Side-chain swaps in a minibinder against an archaeal target

The target is subunit epsilon of an archaeal CO dehydrogenase/acetyl-CoA synthase complex.

Target sequence: MSCEPWQCAEVSSTKKAMAITKPEVAISLIRRANRPILVVGSNAINRKLEGKLLIDYLIDFAKASKIPIVATAHMVGEFLKRGYKPAGFMSAMDIGNRLVDPEWQGIDGKGPHDLAVFVALPYYMQGLILSGLMHFATKLKTLTLDNMYHPHASWSFPNAGVGIWAENLKVMTSKFEGGQ

Starting binder sequence: GDEDELDKFEKKFKKFMKKHKGKLPNNMQYLAFMLLYMVNQAKKGKDNPKQLKELMDEFEDFLKEVEKDNKEYKKFLKLVKKLHKKLKKFVKQ

Predicted complex (target, then binder):
Amino acid sequence: MSCEPWQCAEVSSTKKAMAITKPEVAISLIRRANRPILVVGSNAINRKLEGKLLIDYLIDFAKASKIPIVATAHMVGEFLKRGYKPAGFMSAMDIGNRLVDPEWQGIDGKGPHDLAVFVALPYYMQGLILSGLMHFATKLKTLTLDNMYHPHASWSFPNAGVGIWAENLKVMTSKFEGGQ
Amino acid sequence: GDEDELDKFEKKFKKFMKKHKGKLPNNMQYLAFMLLYMVNQAKKGKDNPKQLKELMDEFEDFLKEVEKDNKEYKKFLKLVKKLHKKLKKFVKQ
């Protein structure tokens, strides 16, 4: 079926995210990216994994990997309370709009991003943004770190319980702390 | 009713997009895509009214920023606003 994205206006497409079951695949994708960015949504303070909030897992990961975080604007207080300063804050819709813009020079002004890693936006909103990126940011690859499968990303973890999710995030941080 | 008004304007909006897509940069076409996605979700009905309202509110706030920064696309953005208003009326939220 050949139609413009705005003619069909549906979540489904002919391409679906490659499911990744091992965190090592996500690590490899991030390491190979020249300009990765981690997009963090408001659910990072609403999800607790084995007694620890998702935002704390993500801060640990960002420190280990040096991936810059852009967080949704209402998250500013939550990051600053924890002594961590993301590269930027803006609405989820704005992040998506900038990622599709070939003139945007990235969160740090040093050039466009080649991998956008998404986690903890409301599921519906994250799916919409990912679907738009698939259609309009064709050079950008996307990865989701959520414990729910996102078919419109390039790569996504499958549906998983919080125990597996926590383990995946810990492995990712630990592998980057190993320096390689 | 309101669904018929939404459908009629959606068709007009899609015709505008088809005619003018070559004059619109990716971020404007992306905006149209997001709006039409929300229209489609609203017409499918009842499953996620809170999530749909959240999307519509975020879109409205974002549209205000886009209008401020993209005055050269004023005609297009007026059509986006009109379709969004008809969507809001249909959803009654």

Every structure and every effect on binding described here is computed, and none is measured.

1. What does E58L, in the binder's third helix, do to the starting design? Prediction: The mutant is a poorer predicted binder. Glu58 lies against the target's Met93 and Met125, and leucine does the same, while the binder's Gln41 loses its hydrogen bond to target Tyr124. Leucine would seem a natural partner for methionines, so the result suggests that glutamate's polar tip is useful here. The starting design remains the incumbent.

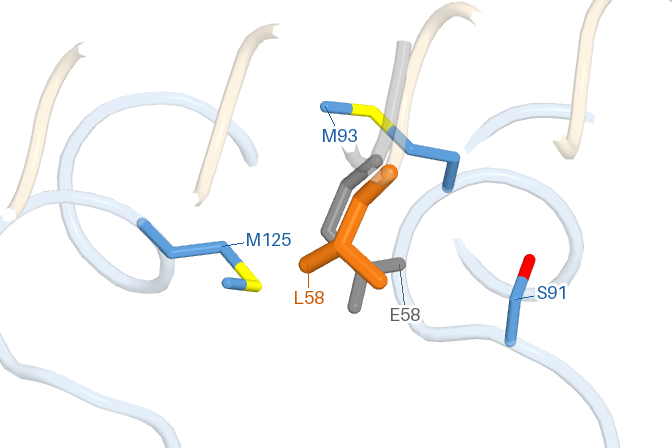
E58L beside target Ser91, Met93 and Met125, with the old side chain gray, the new one orange and the target's residues blue. Only one of the repeated predictions is pictured each time, with dashes for its possible hydrogen bonds; the description keeps to bonds found in a majority of the models.

2. How does the binder respond to Q41N in the second helix together with E58R? Prediction: The pair is predicted to weaken binding greatly. The mutant has no reliable docked position, so only the old contacts can guide us. Shortening Gln41 may put target Tyr124 out of hydrogen-bonding reach, and Arg58 reverses the charge beside target Met93 and Met125. Either could be responsible, and neither is kept.

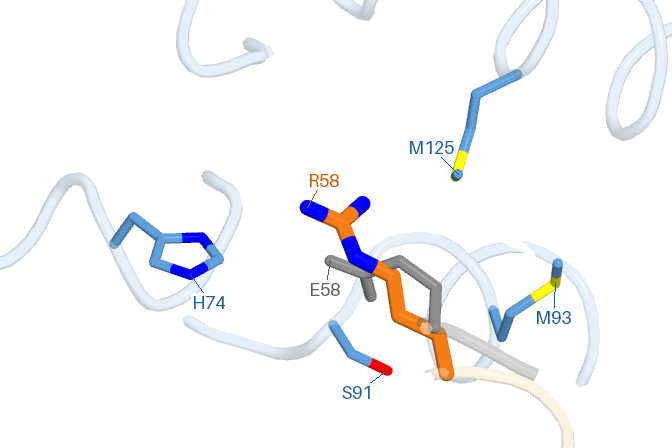
E58R with target His74, Ser91, Met93 and Met125.

3. Suppose we combine Y30S in the second helix with Q51R in the third? Prediction: Predicted binding is sharply reduced, and the mutant cannot be placed with confidence. In the incumbent, Tyr30 covers the target's Gly96, Asn97, Val100, Gly132 and Phe136, while Gln51 touches target Tyr124. Glycines leave room on a helix surface for a large side chain, and serine probably cannot fill it, although Arg51 may share the blame. The incumbent stays.

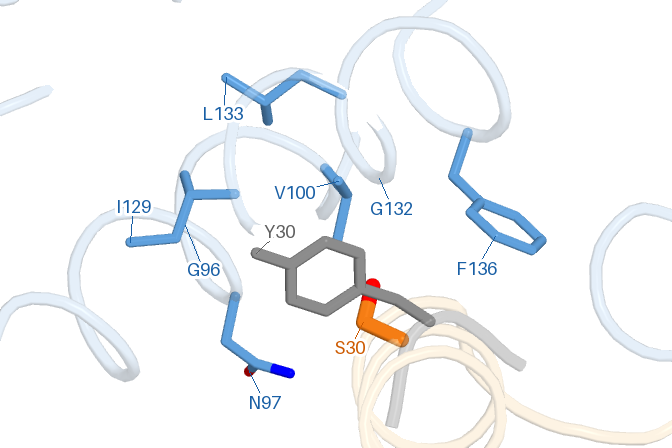
Y30S, laid onto the earlier design's pose, with target Gly96, Asn97, Val100, Gly132 and Phe136.

4. What follows from F33Y in the second helix and E65R in the third? Prediction: These swaps are predicted to stabilize the complex. Tyr33 keeps phenylalanine's contacts with target Pro5, Ser131, Gly132, His135 and Phe136, extends to Ala9 and Leu128, and hydrogen-bonds to Ser131. Glu65 has no lasting partner, whereas Arg65 forms a salt bridge with target Asp94 and a hydrogen bond with Ser91. Elsewhere, binder Lys14 meets target Trp6 and binder Phe59 meets target Met93, though binder Asn27 loses its backbone hydrogen bond to target Asn97. Both swaps supply a plausible polar partner, so the credit cannot be assigned. This mutant becomes the incumbent.

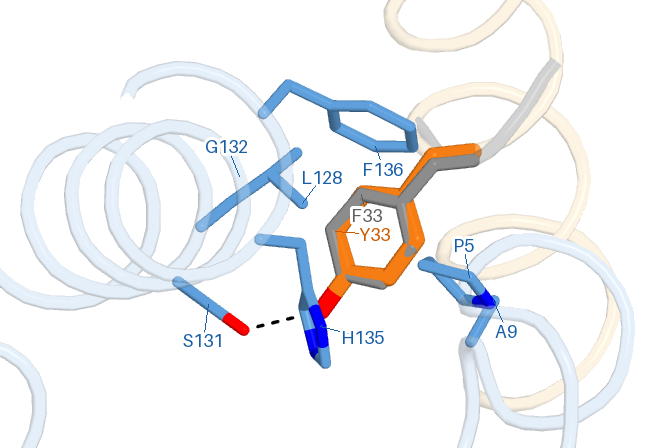
F33Y with target Pro5, Ala9, Leu128, Ser131, Gly132, His135 and Phe136.

5. What happens with Y30R and L36I, both in the second helix? Prediction: The result is a much poorer predicted binder, with no dependable model of the complex. Arginine replaces the ring over target Gly96, Val100 and Gly132 with a flexible, charged chain, which probably suits that largely nonpolar surface badly. Leu36 rests on target Trp6, and isoleucine's branching near the backbone could also disturb that fit. Both swaps are dropped.

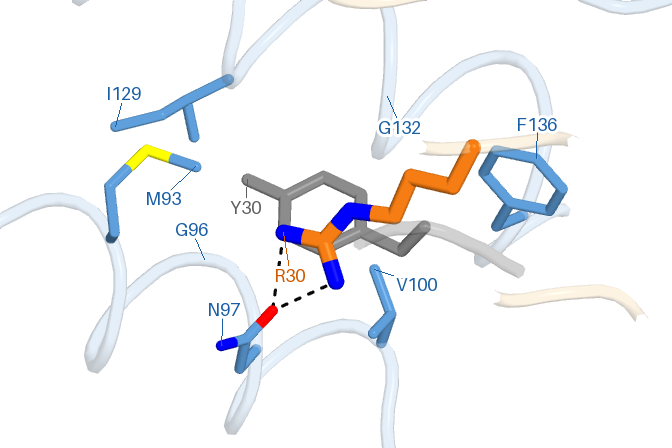
Y30R with target Met93, Gly96, Asn97, Val100, Gly132 and Phe136.

6. Where do K14F in the first helix and L55K in the third take us? Prediction: They are predicted to destabilize the complex severely, and the binder finds no convincing position. Lys14 touches target Trp6 in the incumbent, and Leu55 is modelled in the starting design against target Tyr124, Met125 and Leu128. Placing a charge on that hydrophobic patch is the likelier cause, but Phe14 is not tested separately. The incumbent is unchanged.

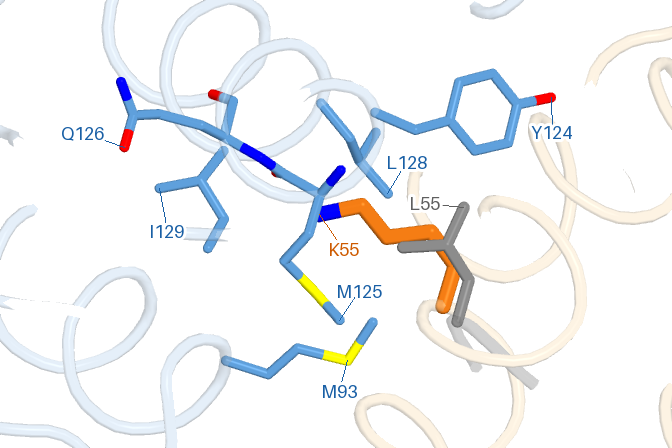
L55K, laid onto the earlier design's pose, with target Met93, Tyr124, Met125, Leu128 and Ile129.

7. And if K14A is paired with N26E in the second helix? Prediction: Predicted binding is greatly reduced, leaving no trustworthy docked structure. Alanine removes most of the side chain that lies on target Trp6. Asn26 hydrogen-bonds to the backbone of target Phe136, and glutamate, which is longer and lacks a side-chain donor, may be unable to replace it. The two effects cannot be separated, and neither swap is retained.

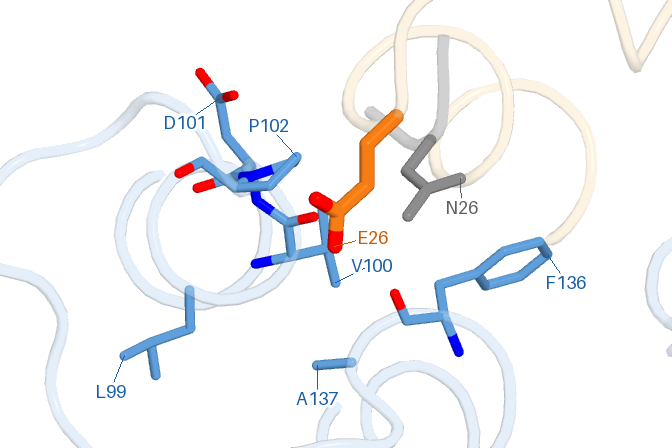
N26E, laid onto the earlier design's pose, with target Val100, Asp101, Pro102 and Phe136.

8. What does Y33D do on its own? Prediction: It is predicted to weaken binding. Of the broad target surface that Tyr33 covers, aspartate touches only Phe136. The hydrogen bond to target Ser131 disappears, and binder Asn40 loses contact with target Glu10. A short, charged side chain apparently cannot do the ring's work, so Tyr33 stays.

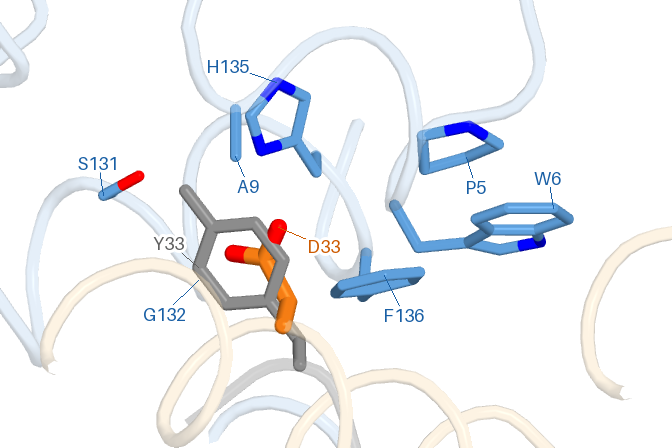
Y33D with target Pro5, Ala9, Ser131, Gly132, His135 and Phe136.

9. How does the reversal Y33F fare alongside Y37K, one helical turn away? Prediction: This mutant is a far poorer predicted binder. Phe33 gives up the hydrogen bond to target Ser131 and the contacts with Ala9 and Leu128. Tyr37 touches target Ala9, Tyr124 and Leu128, but lysine keeps only Leu128. Binder Asn27 regains its bond to target Asn97 and binder Met34 reaches target Ile129, without making up the difference. Thinner packing and a charge beside Leu128 may both contribute. The incumbent keeps both tyrosines.

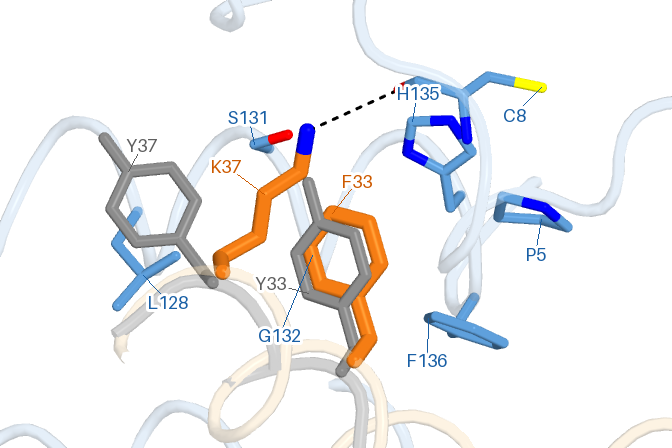
The Y33F, Y37K mutant with target Pro5, Leu128, Ser131, Gly132, His135 and Phe136.

10. What about Y37V alone? Prediction: Predicted binding is essentially unchanged. Valine still touches target Ala9 and Leu128, though not Tyr124. Smaller shifts run both ways: binder Lys14 gains a hydrogen bond to the backbone of target Gln7, for example, while binder Tyr33 loses target Ala9. A modest nonpolar side chain seems sufficient at position 37, but without a gain the incumbent stands.

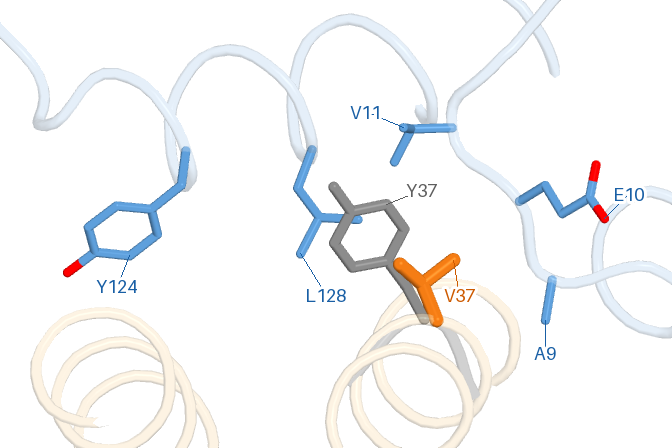
Y37V with target Ala9, Glu10, Val11, Tyr124 and Leu128.

11. What is the effect of Y30F, which removes only a hydroxyl? Prediction: Predicted binding is improved. Phenylalanine covers the same target residues as tyrosine: Gly96, Asn97, Val100, Gly132 and Phe136. Nearby, binder Asn26 now touches target Val100 and hydrogen-bonds to its backbone, while target Trp6 trades binder Lys14 and Lys18 for Lys21. The hydroxyl has no modelled hydrogen bond to the target, so removing it may spare the cost of burying a polar group. The Phe30 mutant is the new incumbent.

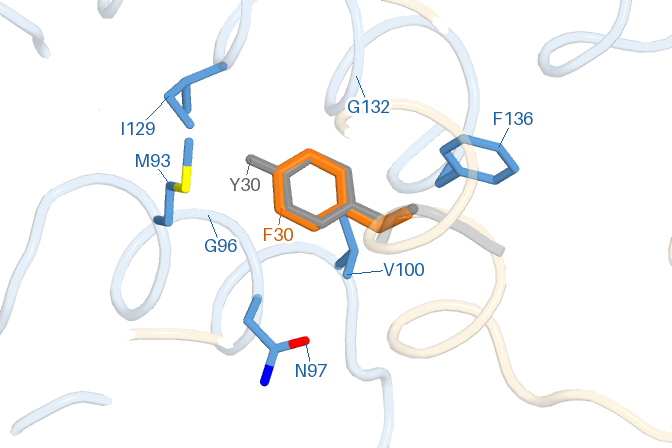
Y30F with target Met93, Gly96, Asn97, Val100, Gly132 and Phe136.

12. What comes of M34L in the second helix plus D47L in the loop after it? Prediction: The pair leaves predicted binding about where it is. Leu34 takes over methionine's contacts with target Met93 and Leu128. Leu47 reaches target Tyr124, where Asp47 has no consistent partner, but binder Tyr33 slips away from target Ala9. The swaps may each be neutral or may offset one another, and neither is carried forward.

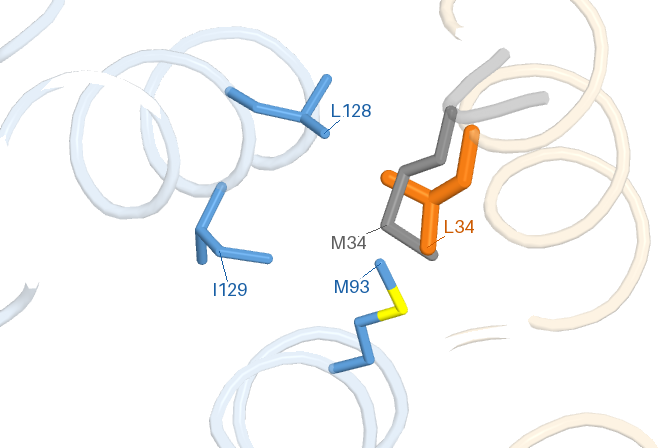
M34L with target Met93, Leu128 and Ile129.

13. How does F30L compare with the incumbent? Prediction: It is about as good a predicted binder. Leucine loses target Asn97 but still covers Gly96, Val100, Gly132 and Phe136. This suggests that the site needs hydrophobic bulk more than an aromatic ring. With nothing gained, Phe30 remains.

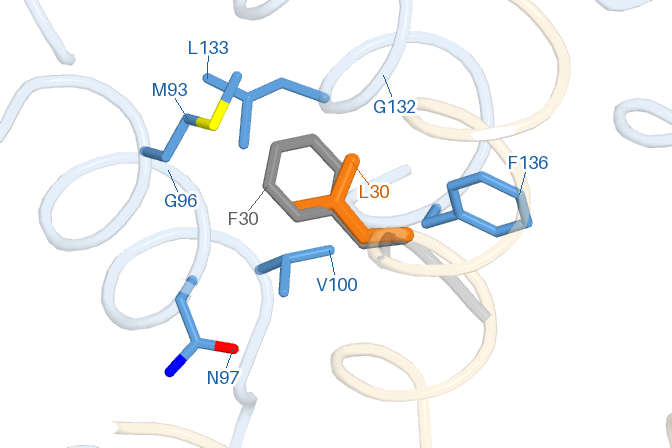
F30L with target Gly96, Asn97, Val100, Gly132, Leu133 and Phe136.

14. What if Y37K is combined with E54Q in the third helix? Prediction: The combination is predicted to destabilize the complex. Lys37 keeps tyrosine's contacts with target Ala9 and Leu128 and adds a hydrogen bond to the Ala9 backbone. Gln54 touches target Met125, which Glu54 does not steadily do. However, binder Tyr33 loses target Ala9 and Leu128, and binder Asn26 loses its bond to target Val100. The target's Glu10 gains a salt bridge with binder Lys14 but also sits near the binder's own Glu10, a like charge. Both Lys37 mutants fall behind, which casts suspicion on lysine without isolating it. The incumbent holds.

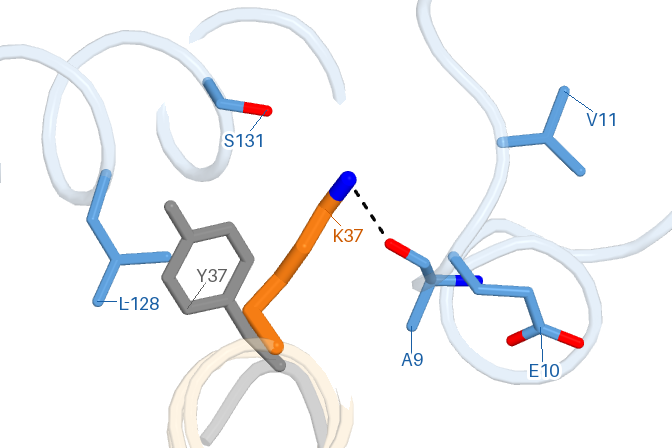
Y37K with target Ala9, Glu10, Val11, Leu128 and Ser131.

15. How do F30W and N40R, both in the second helix, work out? Prediction: Predicted binding is reduced. Trp30 touches the same target residues as phenylalanine, and Arg40 adds a salt bridge to asparagine's contact with target Glu10. Binder Gln51 also gains a hydrogen bond to the backbone of target Tyr124. Yet binder Asn26 stops packing against target Val100, and binder Tyr33 loses target Pro5. The larger ring may displace its neighbors, but the contacts do not settle which swap is costly. Neither is adopted.

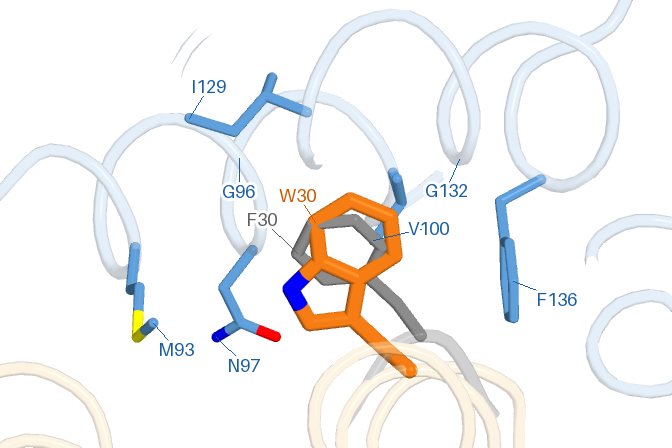
F30W with target Met93, Gly96, Asn97, Val100, Gly132 and Phe136.

The best design overall is the incumbent from mutant 11. It carries Y30F, F33Y and E65R, is a far better predicted binder than the start, and has a confidently modelled interface.

Final binder sequence: GDEDELDKFEKKFKKFMKKHKGKLPNNMQFLAYMLLYMVNQAKKGKDNPKQLKELMDEFEDFLKRVEKDNKEYKKFLKLVKKLHKKLKKFVKQ

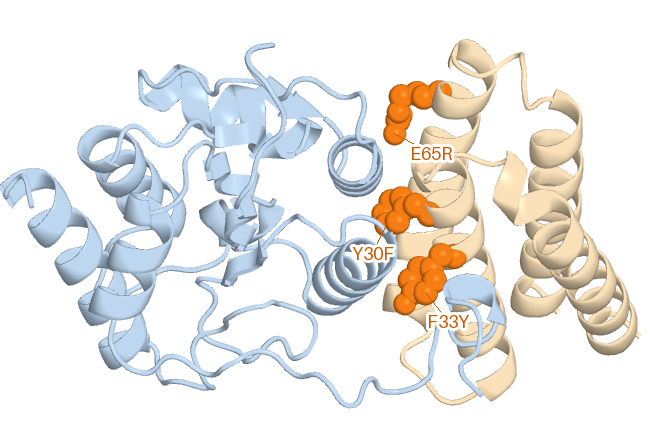
The whole final complex, with the target pale blue, the binder pale orange and the side chains that differ from the start as orange spheres.

What, then, does this target want? The predictions favor a hydrophobic side chain at binder position 30, over target Gly96, Val100 and Gly132. Phenylalanine outperforms tyrosine, and leucine serves about as well as phenylalanine. At position 33 they favor a ring, with the best design's tyrosine spanning target Pro5, Leu128, His135 and Phe136 and bonding to Ser131. Nonpolar packing continues through binder Met34, tyrosine or valine at 37, Leu55, Phe59 and Phe62, chiefly against target Met93, Met125 and Leu128, while binder Met17 and Leu36 rest on target Trp6.

Around this core, the best design uses matched polar groups. Binder Asn26 bonds to the target backbone at Val100 and Phe136, and Glu58 does so at Ala92 and Met93. Binder Arg65 pairs with target Asp94, and binder Lys21 with target Glu4.

The predictions argue directly against Asp33 and Leu58 in the binder. Less certainly, since each comes with a second swap, they disfavor serine, arginine or tryptophan at 30, lysine at 37 or 55, glutamate at 26 and arginine at 58. Above all, they favor keeping the nonpolar center filled and free of charge, since new polar contacts alone do not ensure a better predicted binder.